# Reading a minibinder's interface with a Smr/MutS family protein

Near the N-terminus of a Smr/MutS family protein from Bacteroidota lies a helix with a greasy face. Our 88-residue minibinder starts out covering that face with its β-sheet and first helix. Both the structures and the verdicts on binding come from computation, not measurement.

The target, possibly one domain of a larger protein: MNHFIHHLFMIMAKTNDTRIIDIHGLYADEAKEKLEKEIARAPTCIKIIRVIHGYNKGNILQETVRKRIRSKRIREISPSFSNEGETIIYLY

The starting binder: GPSGEPMTTLLAAAPGETVEQVMDRLLNLVREKVPDLVSMDVDETVGKDSLTADIRLRDSKDNVYYFRIDLTRQGDGYLLTLTELPEQ

At the outset, the binder's sheet meets the target's Phe4, Ile5, Leu8 and Phe9, while its helix reaches Leu8, Ile11 and Met12. Each round changes the binder and compares the result with the baseline, the best design so far.

## Round 1: p.Ala12Asn

Ala12, in the binder's first strand, only grazes the target's Asn16 and Thr18. Should we worry that asparagine will wreck binding?

No, predicted binding stays about the same, and so the baseline stands. The pose shifts, with Asn12 hydrogen-bonding to the target's Asn16 and resting on Ile46. These new bonds may simply replace bonds to water.

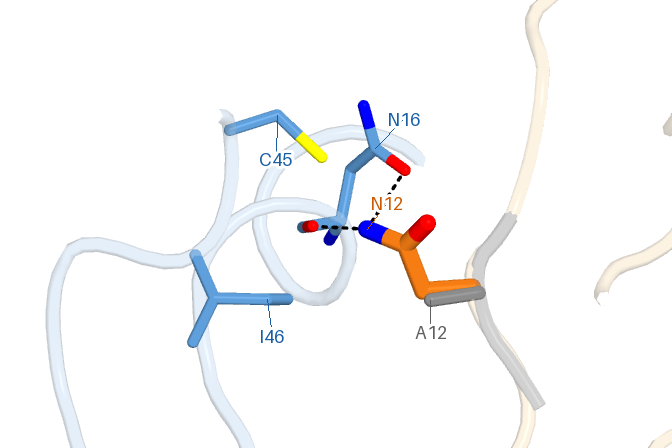
The p.Ala12Asn change near the target's Asn16, Cys45 and Ile46 (blue), with the old side chain (gray) overlaid on the pose of the new (orange). Each close-up shows one of several predicted models, with close polar atoms joined by dashes; the text follows the consensus of the predictions, so the two can differ.

## Round 2: p.Leu29Ile

From the binder's first helix, Leu29 presses against the target's Ile11 and Met12. Would the isoleucine variant bind better or worse?

Neither: the prediction is similar, and leucine stays. In a shifted pose, Ile29 holds the target's Met12 but releases Ile11. A second hydrophobic residue of the same size seems an adequate substitute.

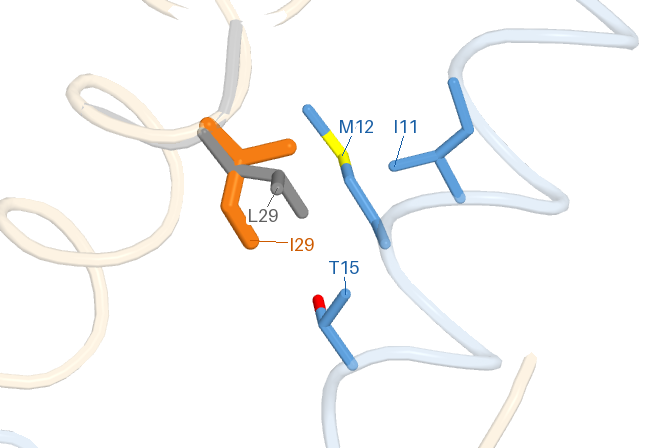
An overlay of p.Leu29Ile beside the target's Ile11, Met12 and Thr15.

## Round 3: p.Asp76Gly

Asp76 sits in a binder loop with no lasting hold on the target. If we introduce glycine, should we expect improvement?

Yes, better binding is predicted, and this becomes the baseline. Gly76 makes backbone hydrogen bonds to Arg75 and Glu76 in a target strand, while the binder's Leu10 picks up the target's Phe81. Glycine's flexibility probably lets the loop approach, and losing a negative charge near the target's Glu76 may help.

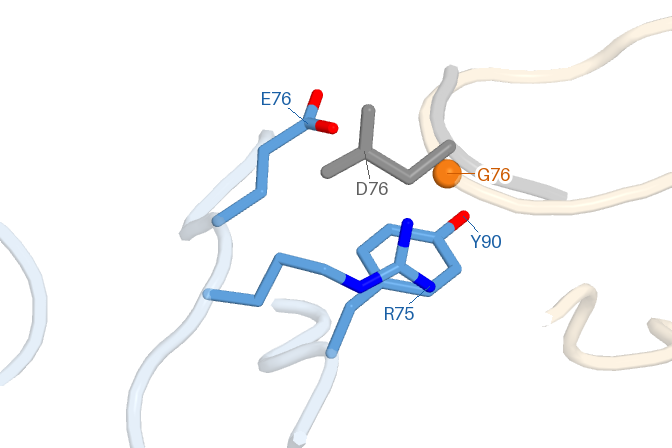
An overlay of p.Asp76Gly with the target's Arg75, Glu76 and Tyr90.

## Round 4: p.Met7Glu

Met7, in the binder's first strand, lies against the target's Met1, Ile5, His6 and Phe9. Is binding preserved with glutamate?

Yes, it is essentially preserved in the model, so the baseline holds. Glu7 loses the target's Ile5, keeps the other partners and hydrogen-bonds to His6. The binder's Glu84 also reaches the target's Asn2. Polar gains plausibly offset the lost packing.

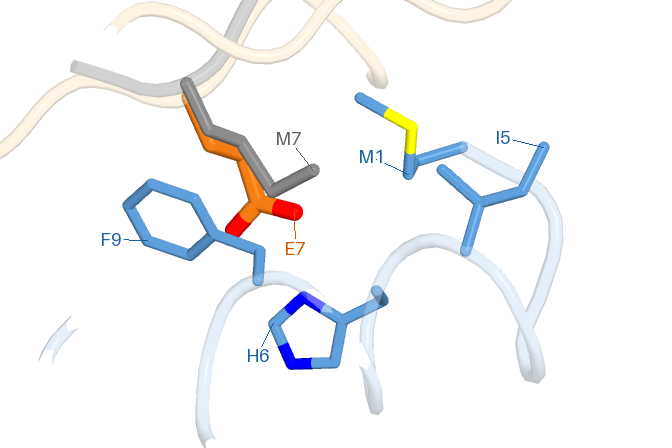
The p.Met7Glu change among the target's Met1, Ile5, His6 and Phe9.

## Round 5: p.Ala13Ser

The binder's loop residue Ala13 hydrogen-bonds through its backbone to the target's Arg75. Is serine a cause for concern?

No, it seems to leave predicted binding alone, and is not adopted. The same bond persists, presumably because a backbone interaction gains little from an added hydroxyl.

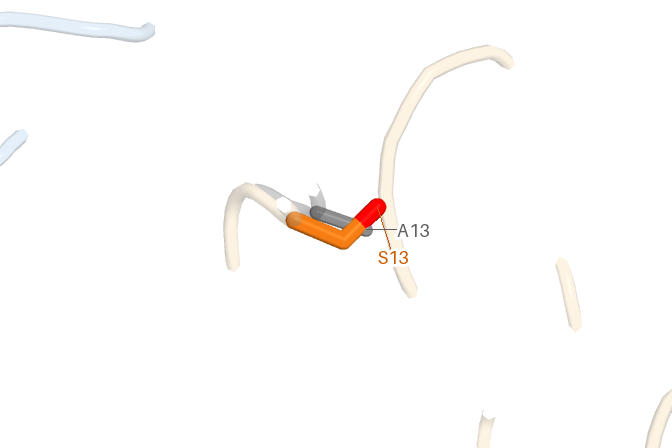
The p.Ala13Ser change, with no target residue near enough to draw.

## Round 6: p.Leu26Gln

Leu26, in the binder's first helix, leans on the target's Met12. With glutamine in its place, would the binder hold on more tightly or less?

More tightly, according to the prediction, and Gln26 joins the baseline. Yet it only brushes the target's Met12, which also loses touch with the binder's Leu82. The contacts don't explain this gain.

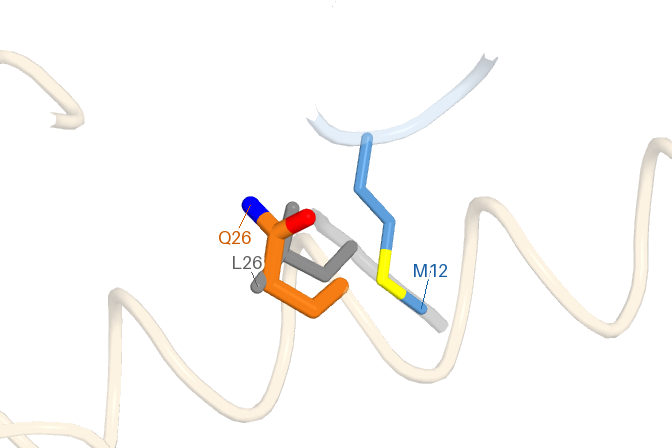
The p.Leu26Gln change next to the target's Met12.

## Round 7: p.Leu10Met, p.Ala14Gln and p.Leu57Ala

In the binder's first strand, Leu10 nestles against the target's Ile48, Ile88 and Tyr90. Loop residue Ala14 skims the target's Arg75, and third-strand Leu57 covers its Phe4. Should we expect these three changes to help?

No, expect a steep decline in modelled binding, so all are discarded. Met10 hardly reaches the target's Ile48 and Tyr90, and neither Gln14 nor Ala57 keeps a stable contact. The binder's Leu37 and Phe67 take up the target's Phe4 as Val34 lets go. Weakening two hydrophobic patches is a likely cause, though no single change can be blamed.

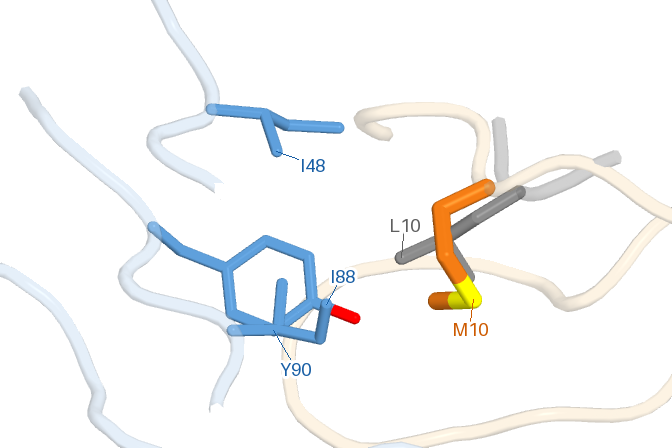
The p.Leu10Met change facing the target's Ile48, Ile88 and Tyr90.

## Round 8: p.Met7Glu, p.Thr8Ser and p.Glu87Pro

The binder's Met7 now contacts the target's Ile5, His6 and Phe9. Its strand neighbour Thr8 grazes that Phe9, while Glu87, in the tail, has no steady partner. Does this variant preserve binding?

No, predicted binding is reduced, and the baseline stays. Glu7 touches the target's Met1 and Phe9 and hydrogen-bonds to His6, while Ser8 and Pro87 engage no more than their predecessors. The binder's Leu29 and Gln74 lose the target's Ile11 and Phe81, respectively. Glu7 was harmless earlier, which tentatively points to the other two changes.

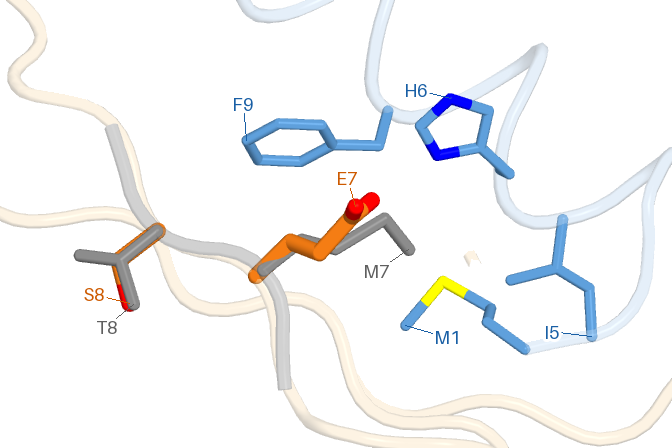
The p.Met7Glu and p.Thr8Ser changes with the target's Met1, Ile5, His6 and Phe9.

## Round 9: p.Pro6Tyr

Pro6, in the binder's opening loop, makes no consistent target contact. Should we be nervous about tyrosine here?

Yes, binding is predicted to worsen, so proline remains. Tyr6 only skims the target's Met1, although the binder's Glu5 gains packing and a hydrogen bond there, and Leu82 regains the target's Met12. Added contacts can't account for a decline; perhaps proline's rigidity steadies the entry to the first strand.

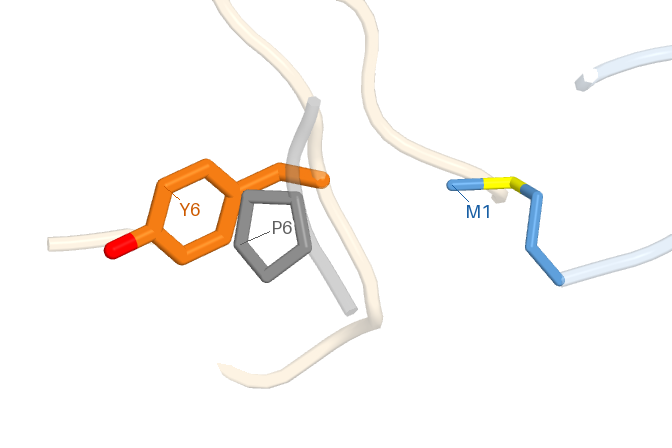
The p.Pro6Tyr change near the target's Met1.

## Round 10: p.Thr8Ser

The binder's Thr8 has just a glancing contact with the target's Phe9. Is serine alone better or worse?

Worse, the model suggests, and we keep threonine. Ser8 makes the same faint contact, so the cause may be internal: β-branched threonine favors a strand more than serine does. This change could account for the decline in round 8.

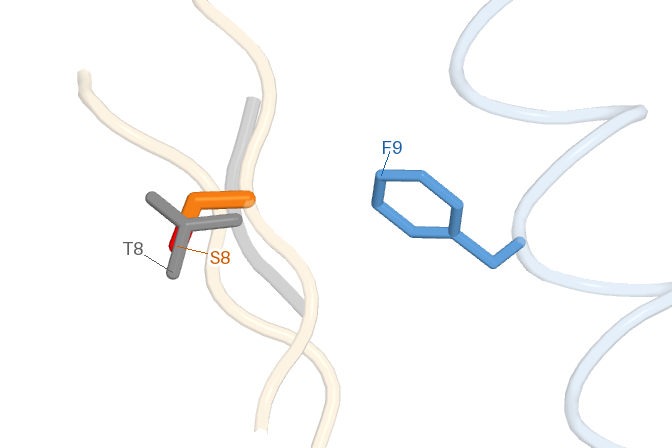
The p.Thr8Ser change beside the target's Phe9.

## Round 11: p.Met7Glu, p.Ala12Asn and p.Gln74Glu

On the binder's first strand, Met7 meets the target's Ile5, His6 and Phe9, and Ala12 now touches its Ile48. In the fourth strand, Gln74 rests on the target's Phe81 and makes a backbone hydrogen bond to Tyr90. Should we expect this trio to improve the binder?

Yes, a large improvement is predicted, and all three enter the baseline. Glu7 again hydrogen-bonds to the target's His6 and touches Met1 and Phe9. Asn12 lies against the target's Lys47 and Ile48 and hydrogen-bonds to Arg75. Glu74 retains glutamine's contacts, while the binder's Gln26 and Leu82 close on the target's Met12.

Asn12 may benefit from the target strand engaged since round 3, and extra negative charge may suit the nearby basic residues. Still, the first two changes were neutral on earlier baselines and the third is untested alone, so the credit belongs to the set.

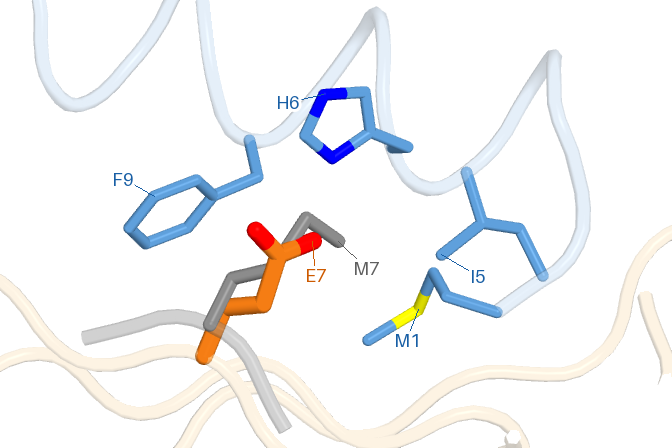
The p.Met7Glu change against the target's Met1, Ile5, His6 and Phe9.

## Round 12: p.Leu29Lys

The binder's helical Leu29 still covers the target's Ile11 and Met12. Is binding preserved with lysine?

No, it falls sharply in the prediction, and leucine stays. Lys29 trades that packing for a hydrogen bond to the backbone of the target's Met12, and the binder's Pro15 and Arg73 part from the target's Arg75. Since isoleucine was tolerated, this patch probably needs a nonpolar partner.

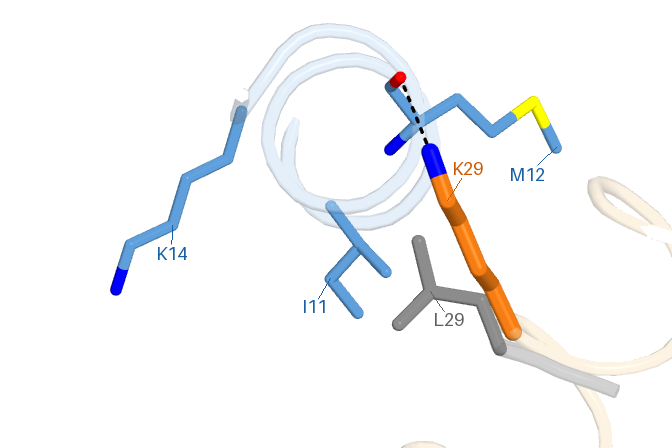
The p.Leu29Lys change by the target's Ile11, Met12 and Lys14.

## Round 13: p.Gln26Tyr

Gln26 now sits against the target's Met12 from the binder's helix. Might tyrosine wreck binding?

Yes, predicted binding is far worse, and the change is dropped. No reliable pose emerges, so there are no contacts to interpret. A site that accepts leucine and glutamine may lack room for an aromatic ring.

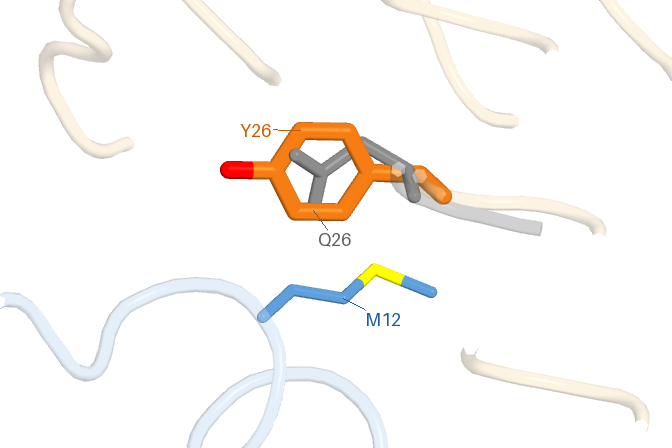
The p.Gln26Tyr change with the target's Met12.

## Round 14: p.Leu11Phe, p.Leu29Lys and p.Lys33Ala

The binder's first-strand Leu11 lightly touches the target's Met12 and Ile48. From the helix, Leu29 contacts the target's Ile11 and Met12, and Lys33 also lies on Ile11. Would this combination bind better or worse?

Much worse, by prediction, and the baseline is retained. The model cannot place this binder with confidence. Lys29 was already damaging alone, so the effects of the other two remain unknown.

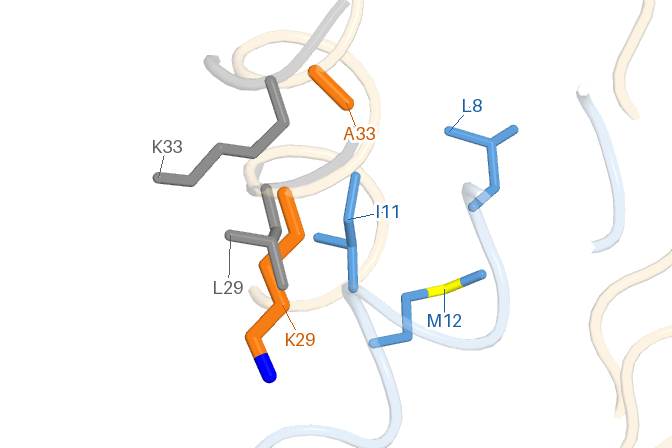
The p.Leu29Lys and p.Lys33Ala changes laid onto the earlier pose, near the target's Leu8, Ile11 and Met12.

## Round 15: p.Thr8Ser

On the current baseline, the binder's Thr8 brushes the target's Phe9 and Phe81. Should we expect serine to help in this setting?

No, a large decline is predicted, and threonine stays. Ser8 grazes only the target's Phe9. The binder's Leu10 loses the target's Ile48 and Tyr90, and Pro15 loses Arg75, though the binder's Tyr65 gains the target's Ile5. These losses fit the idea that threonine braces the first strand.

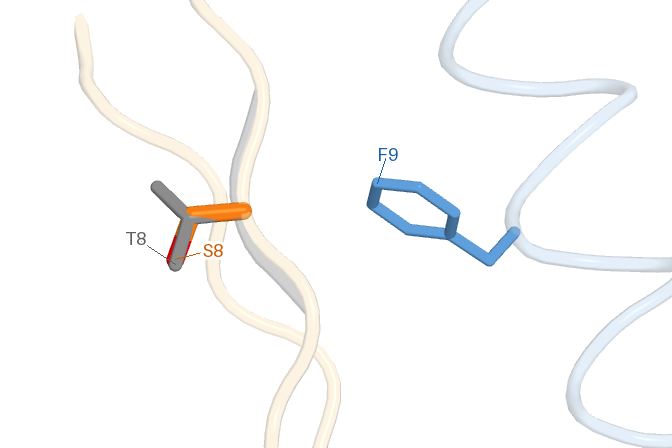
An overlay of p.Thr8Ser at the target's Phe9.

## Round 16: p.Pro6Tyr

The binder's loop residue Pro6 now just reaches the target's Met1. Does tyrosine preserve binding this time?

No, modelled binding is greatly reduced, and proline is kept. Tyr6 makes equally little contact, and the binder's Glu5 again engages the target's Met1. Farther away, the binder's Pro15 and Gln26 release the target's Arg75 and Met12, respectively. Proline may help position the whole binder.

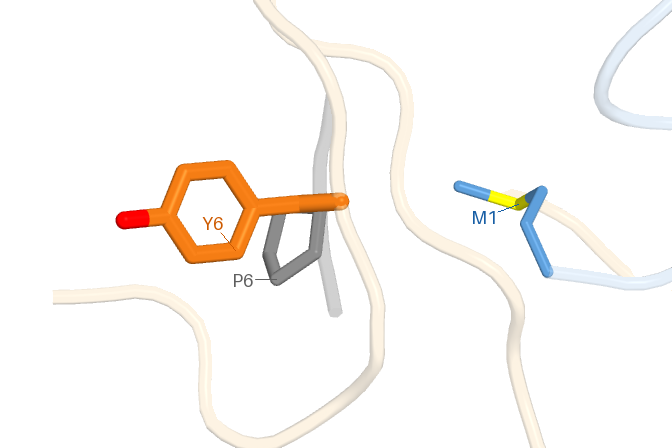
The p.Pro6Tyr change alongside the target's Met1.

## What this target wants

The best design comes from round 11 and carries p.Met7Glu, p.Ala12Asn, p.Leu26Gln, p.Gln74Glu and p.Asp76Gly. It has a confidently modelled interface and is predicted to bind far better than the start.

Its sequence: GPSGEPETTLLNAAPGETVEQVMDRQLNLVREKVPDLVSMDVDETVGKDSLTADIRLRDSKDNVYYFRIDLTREGGGYLLTLTELPEQ

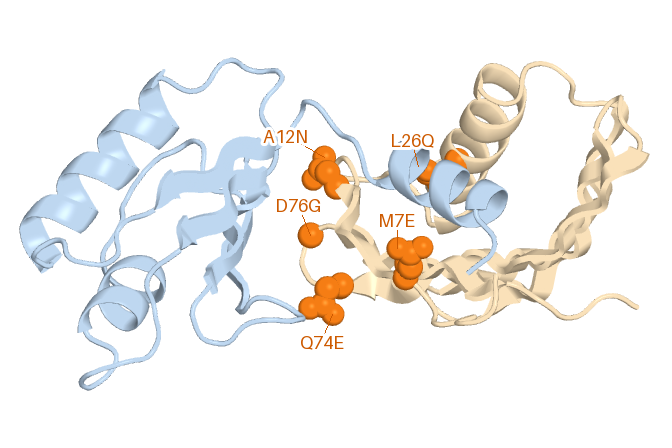
The final complex, with the target in pale blue, the binder in pale orange and the changed side chains as orange spheres.

The predictions favor hydrophobic cover for the target's helix. The binder's Val34, Leu57 and Tyr65 meet the target's Phe4, while Phe67, Leu80 and Leu82 share its Ile5, Leu8, Phe9 and Met12. Binder position 29 does best with an aliphatic side chain facing the target's Met12, and position 26 with glutamine.

They also favor a second foothold on the target's strands, where the binder's Leu10 sits among the target's Ile48, Phe81, Ile88 and Tyr90, and Gly76 offers backbone hydrogen bonds. The binder's polar Glu7, Asn12 and Glu74 are favored as a group, meeting the target's His6, Arg75 and Tyr90, respectively.

In the binder, the predictions argue against lysine at 29, tyrosine at 26 and altering Leu10, Ala14 and Leu57 together as in round 7. They also favor keeping Pro6 over tyrosine and Thr8 over serine, even though both residues hardly touch the target.